# Designing an antibody Fv against a bacterial 3-oxoacyl-ACP reductase

Target sequence: MKKIALITGASKGIGAATAKTLAQEGFIIILHYFQGEKEAYLVKKEIELKNGKVYLIQGDLSKEKDIKQVA

Starting Fv: VH: EVQLVESGGSVVQPGRALRLSCAASGITIDDYEMYWVRQAPGKGLEWLGYITPIIGNTYYADSVKGRFTISRDNSKNTLYLQMNSLRIEDTAVYYCAKRLAGPDDDGYGGAVWGQGTTVTVSS VL: QSVLTQPRSVSGSPGQSVTISCTGTSSDVERGAYISWYQQHPGKAPKFMIYDNSERASGVPDRFSGSKSGNTASLIISGLQAEDEADYYCSSFLRGNTVVFGGGTQLTVL

Computed backbone of the complex, before any changes:
């Protein structure tokens, strides 16, 4: 099974750097952001240019466990 | 290239159920946030809910929460809206939409909408 | 509950500029909620125009621009053309993972 990493606040700073690092390690990245769609998209595009897999989710994080394994 | 086609709209009586479909081509529906939006005759747009990529979390407007359910079948690349306990005020054109595409997505500028399917709830 | 308020209608002549306002009635708009704008011609599905308050969606002419100051967002259309005659909706993604639309503004090009 591929590993999935959920990264919050990921459009800037340490969150963006963490997402890029884990994508290079073969994680599928779920980028959560609340506002700033362009900034989130630019992080996604940077990951994809290095052949990473990433998906954007807009919203508040909740306590719900929403990560599904991707086979 | 990207196309969304809604179907399943019909005339139904109050209290009945109806399932709408949104067939996608040119994209993989599982990869994107997908929205349902409706527009009653002569009225504005009303967001109904969305489903998140991959994880498949669903969120709903208060006006339909508990009555409507969003789901998808990735093998058919199709989004669904199950509408239960239909009311006269649910009469509208129903659209599905792909929201997030970013500034560099070729040809669709951030969002793609279907042409809509009409639901009429009347006695 | 958040409400986005738009004028019912605005009008302008070809070549002129118009501004369509979208005012939040809750703190969510003032607390950093971002505004999107949609265009809808009669009988057609909406078209995505502006996101993140001021970013044009791909393929949208640069005569469309957006801004936000405080609890009011604005869609500015310069160099009006006949095909700009349409309904315009603002929208925002709010806390609690809900989306709202404004009531819509009918633009008439005279």

The site on the reductase spans strands (I4, I30, K53 and Y55 to Q58), loops (F34 to G36, G59 and D60) and a helical stretch (E37, K38, Y41 and K45). Antibody residues carry HC for heavy chain or LC for light chain and are numbered sequentially along each chain. Residues without a prefix belong to the target.

Every structure and outcome here is computed, and none is measured. Each trial modifies the best design so far, called the reference, and is compared with it.

## 1. LC D52S

Predicted binding for LC D52S is weaker than for the reference. LC D52, in CDR-L2, lies against target G36 and E37 and hydrogen-bonds to the backbone of E37 and K38, despite the nearby negative charge of E37. The serine variant has no reliable pose, but a shorter, neutral side chain may be a poorer partner for that backbone.

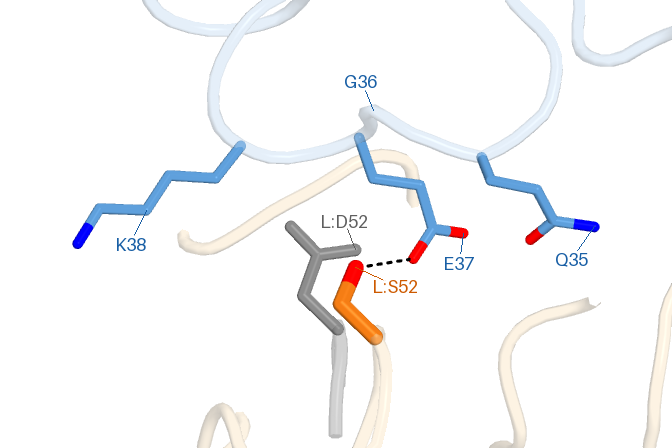
LC D52S beside target Q35, G36, E37 and K38, with the old side chain gray, the new one orange and the target's residues blue. Here and below, any dashes link polar atoms that lie close in one sampled model; the text follows the consensus of the predictions, so the two can differ.

## 2. HC N57Y / LC D52Q

The computed result for HC N57Y/LC D52Q is weaker binding. HC N57, in CDR-H2, only grazes target E64, while glutamine at LC 52 removes the charge and lengthens a backbone-binding side chain. The new pose is uncertain, and neither replacement can be blamed alone.

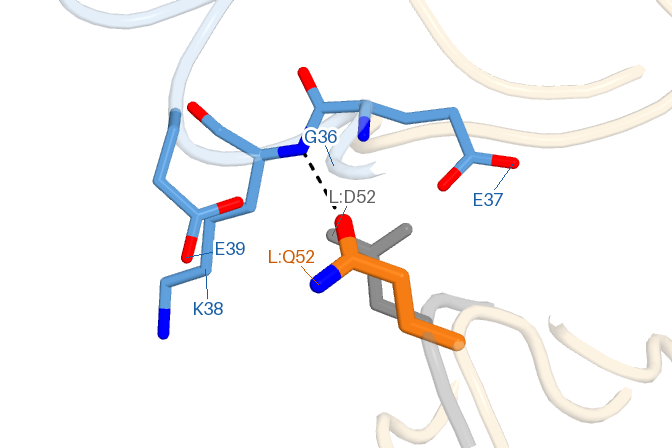
LC D52Q beside target G36, E37, K38 and E39.

## 3. LC N97A

With LC N97A, the target is expected to be held more weakly. The CDR-L3 asparagine hydrogen-bonds to the backbone of target D60. Alanine has no polar side chain to do this, a plausible cause, although the variant cannot be placed with confidence.

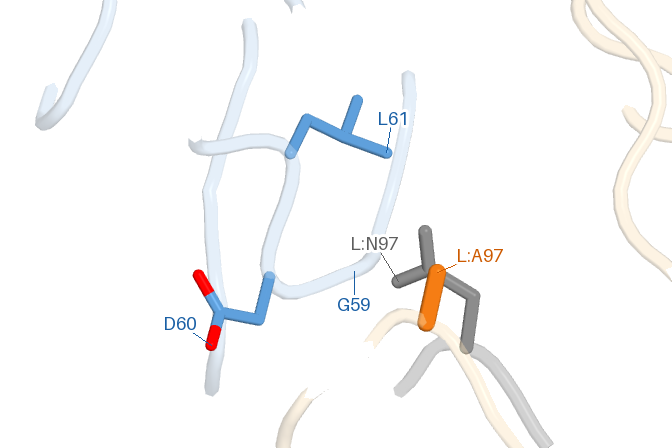
LC N97A beside target G59, D60 and L61.

## 4. LC F93Y

LC F93Y is a predicted loss for binding. This CDR-L3 ring nestles against target F34, Q58 and G59, and its backbone hydrogen-bonds to Q35. Tyrosine's extra hydroxyl may be hard to accommodate there, but no dependable pose confirms this.

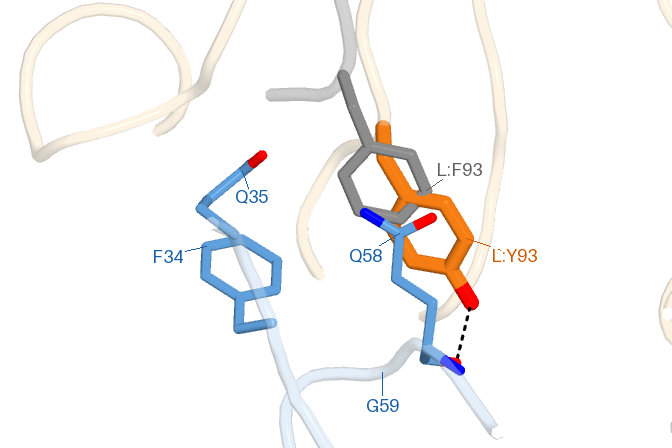
LC F93Y beside target F34, Q35, Q58 and G59.

## 5. HC I55G / LC Y34N

Modelled binding for HC I55G/LC Y34N is far below that of the reference. HC I55, in CDR-H2, rests on target I30. LC Y34, in CDR-L1, covers Q35 and G36 and bonds to Q35 through its backbone. Both replacements remove packing surface, but their shares of the loss are unknown and the pose is unresolved.

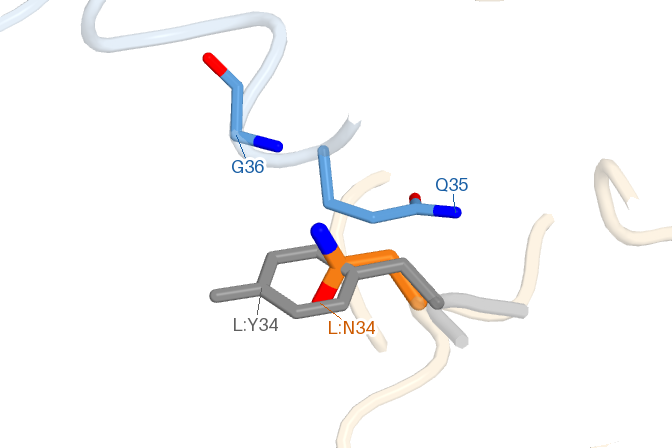
LC Y34N beside target Q35 and G36, with the variant laid onto the earlier design's pose.

## 6. HC Y59N

For HC Y59N, computed binding is essentially unaltered. The CDR-H2 tyrosine just brushes target E64, and asparagine finds no lasting partner. Elsewhere, LC N97 gains packing on G59 while HC Y50 loses its hydrogen bond to the Q58 backbone. The replacement is not kept.

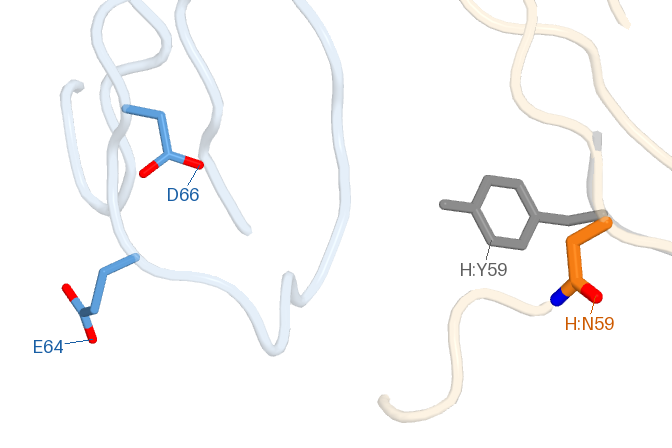
HC Y59N near target E64 and D66.

## 7. HC Y59I

With HC Y59I, the target should be held about equally tightly, according to the prediction. Isoleucine also makes no stable contact. Aromatic, polar and aliphatic side chains fare alike, suggesting that this position contributes little. The reference is still the starting design.

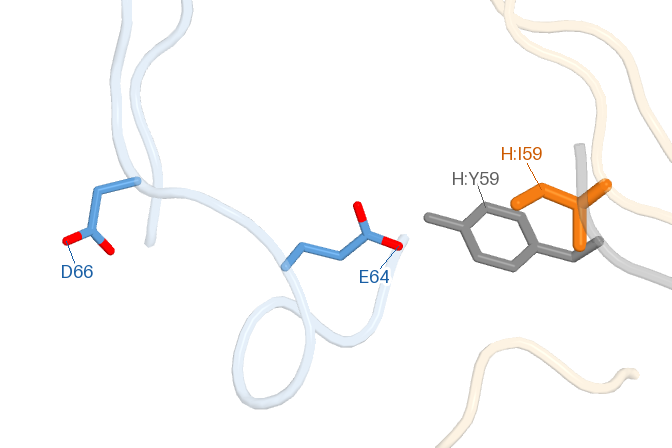
HC Y59I near target E64 and D66.

## 8. HC I54F

HC I54F is a predicted gain for binding. The CDR-H2 isoleucine sits on target I30 and Y55; phenylalanine keeps those contacts and also reaches I4. Fuller coverage of this hydrophobic strand surface probably outweighs the packing lost between HC D31 and Y55, and between HC D104 and Y41. This variant becomes the reference.

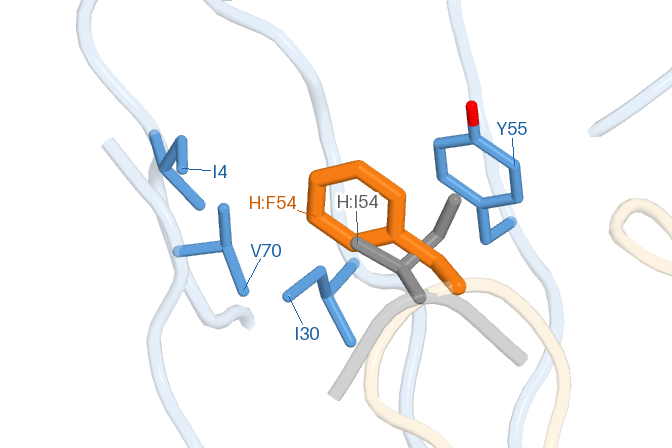
HC I54F beside target I4, I30, Y55 and V70.

## 9. LC Y34E

Predicted binding for LC Y34E falls below that of the reference. Glutamate still touches target Q35 and hydrogen-bonds to the G36 backbone, but loses the tyrosine's G36 packing and backbone bond to Q35. It also brings negative charge near E37. LC D52 meanwhile loses its G36 packing and E37 backbone bond and sits near the acidic E39. The loop appears to suit a neutral ring better than another acid.

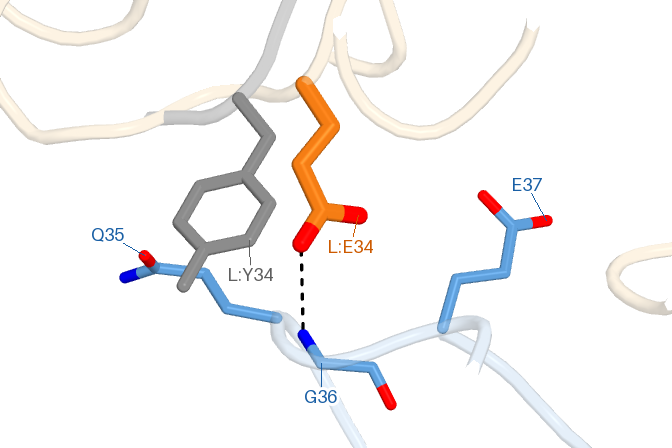
LC Y34E beside target Q35, G36 and E37.

## 10. HC N57I / LC F93I

The calculation gives weaker binding for HC N57I/LC F93I. HC I57 packs against target E64, where asparagine has no firm contact. LC I93 retains F34 and Q58 but loses G59 and the backbone bond to Q35. Together with the tyrosine result, this hints at a close fit for phenylalanine, though the paired effects cannot be separated.

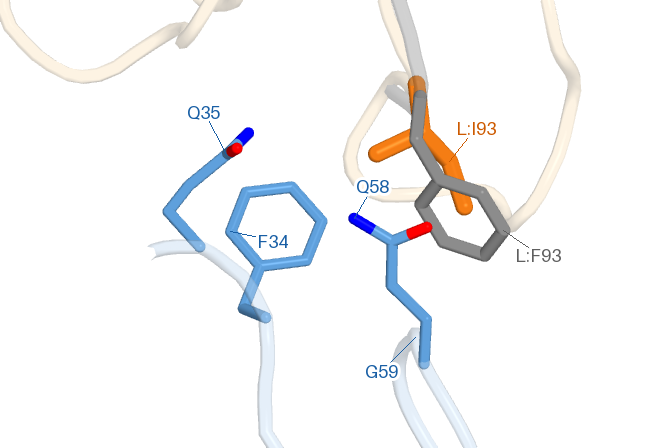
LC F93I beside target F34, Q35, Q58 and G59.

## 11. HC I55P

Should HC I55P be adopted, the predicted hold on the target becomes far weaker. In the current reference, isoleucine lies against target I30 and I67, whereas proline keeps no consistent contact and may also distort CDR-H2. Lost hydrophobic packing would fit both this result and the earlier glycine-containing variant.

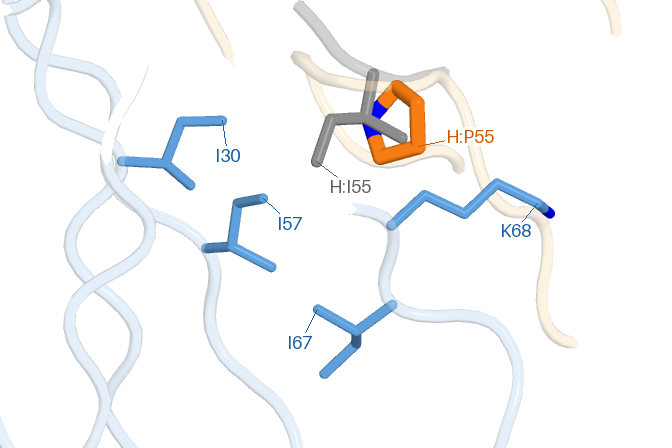
HC I55P near target I30, I57, I67 and K68.

## 12. LC N97T

LC N97T is a computed loss for binding. Asparagine packs against target G59 and D60 and bonds to the D60 backbone; threonine touches K63 instead. HC R99 gains a hydrogen bond to Q58, but the contacts of HC I55 with I30, LC D52 with G36 and LC F93 with Q35 disappear. As with alanine, the missing amide is a likely cause.

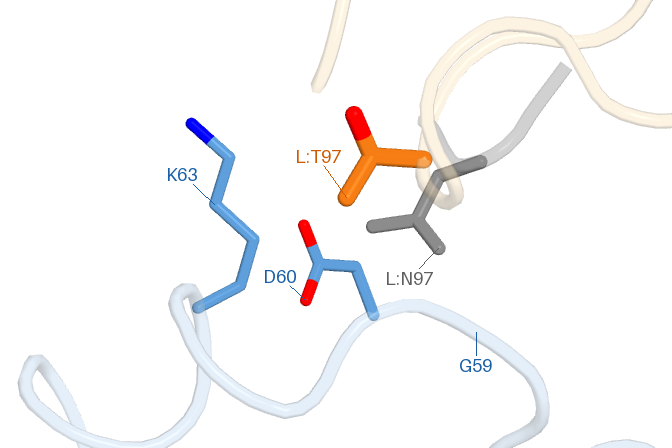
LC N97T beside target G59, D60 and K63.

## 13. HC G102F

Binding for HC G102F is modelled as weaker than for the reference. The CDR-H3 glycine scarcely meets target E37 and Y41. Phenylalanine packs on Y41, as HC D104 now does, but HC P103 loses that contact. The contacts do not clearly explain the loss; the loop may need glycine's flexibility.

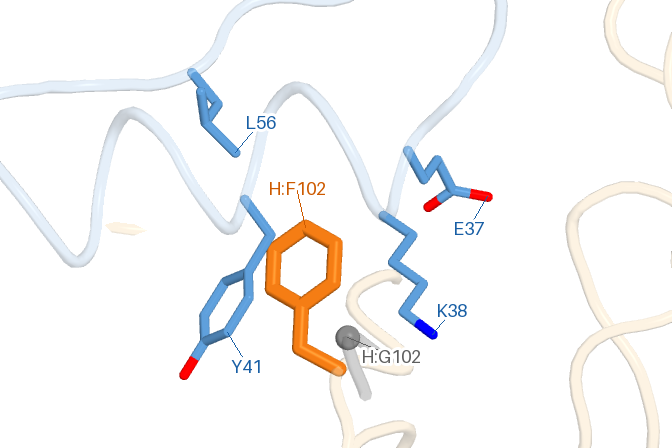
HC G102F beside target E37, K38, Y41 and L56.

## 14. LC L94K

The computed effect of LC L94K is weaker binding. Both leucine and lysine only skim target F34. However, LC Y51 loses its packing on E37 and LC F93 its backbone bond to Q35, so the effect may be indirect, through the shape of CDR-L3.

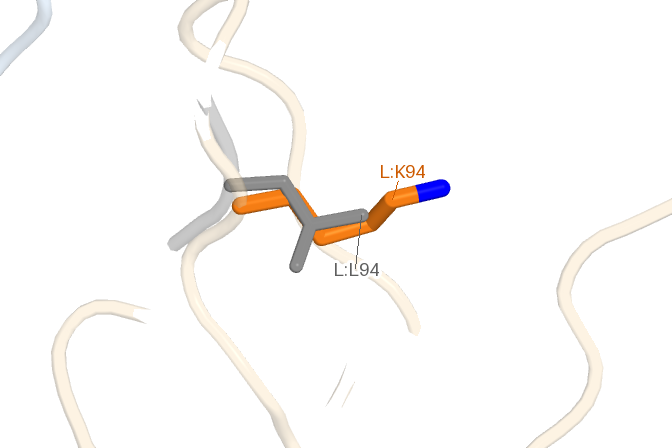
LC L94K, with no target residue close enough to be drawn.

## 15. HC Y108N / LC D52S

With HC Y108N/LC D52S, a weaker hold on the target is expected. HC Y108, in CDR-H3, lightly touches target Y41, K45 and E48, and asparagine makes no persistent contact. LC S52 hydrogen-bonds to E37 but lacks the aspartate's packing and backbone bonds.

CDR-H3 also changes partners. HC R99 loses its salt bridge to E37 and HC L100 leaves Y41 and L56, while HC P103 meets E37 and HC D105 meets Y41 and pairs with K44. The outcome agrees with LC D52S in trial 1, but the role of HC Y108N is not isolated.

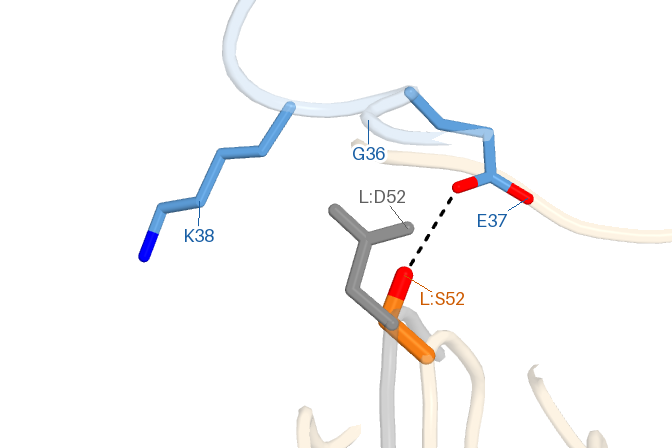
LC D52S beside target G36, E37 and K38.

## 16. HC D31E / HC E33Q

HC D31E/HC E33Q is a predicted gain for binding. In CDR-H1, HC D31 hardly reaches target Y55, whereas the longer glutamate packs on it and forms a salt bridge with K53. HC Q33 preserves the hydrogen bond to the Q58 backbone and adds packing on Q58 while shedding a charge. HC L100 loses contact with Y41. Either replacement could account for the gain, and both enter the new reference.

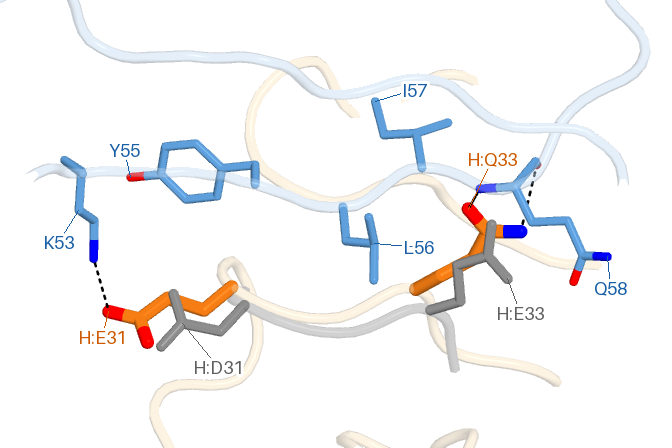
HC D31E and HC E33Q beside target K53, Y55, L56, I57 and Q58.

## 17. LC A33G

Predicted binding for LC A33G is about level with the reference. Alanine and glycine at this CDR-L1 position both make only glancing contact with target Q35, so the methyl group seems to matter little. The reference is unchanged.

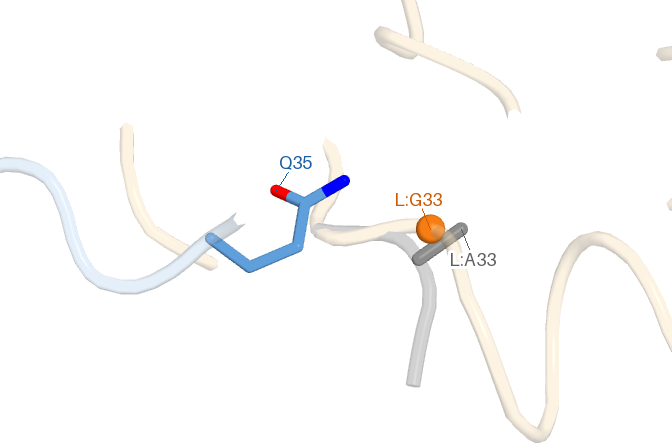
LC A33G near target Q35.

## The resulting design

The best design carries HC D31E/HC E33Q/HC I54F and the original light chain. Its predicted binding is far better than that of the starting Fv, with moderate confidence in the modelled interface.

Final Fv: VH: EVQLVESGGSVVQPGRALRLSCAASGITIDEYQMYWVRQAPGKGLEWLGYITPFIGNTYYADSVKGRFTISRDNSKNTLYLQMNSLRIEDTAVYYCAKRLAGPDDDGYGGAVWGQGTTVTVSS VL: QSVLTQPRSVSGSPGQSVTISCTGTSSDVERGAYISWYQQHPGKAPKFMIYDNSERASGVPDRFSGSKSGNTASLIISGLQAEDEADYYCSSFLRGNTVVFGGGTQLTVL

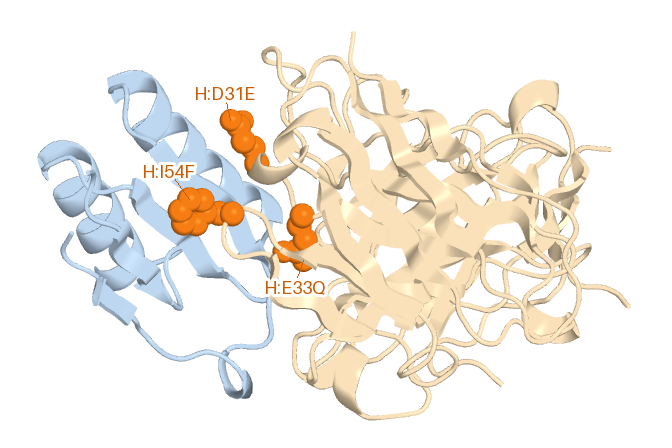
The whole final complex, with the target pale blue, the binder pale orange and the side chains that differ from the start as orange spheres.

## What this target wants from a binder

On the strand surface around target I4, I30, Y55 and I57, the predictions favor hydrophobic coverage: phenylalanine at HC 54 and isoleucine at HC 55, alongside HC T52 and HC P53. They also favor, as a pair, glutamate at HC 31 reaching K53 and glutamine at HC 33 meeting Q58.

Along the target loops and helix, they favor the existing light chain: rings at LC Y34 and LC F93, and backbone-binding polar groups at LC D52 and LC N97. The final model also has salt bridges from HC R99 to E37, LC E55 to K38 and LC R95 to D60, though no trial replaces these residues.

The predictions argue against proline at HC 55, an acid at LC 34, tyrosine at LC 93, and giving up LC D52 or LC N97. Phenylalanine at HC 102 and lysine at LC 94 are also disfavored, although the original residues scarcely touch the target. HC 59 and LC 33 tolerate the replacements tried but offer no predicted gain.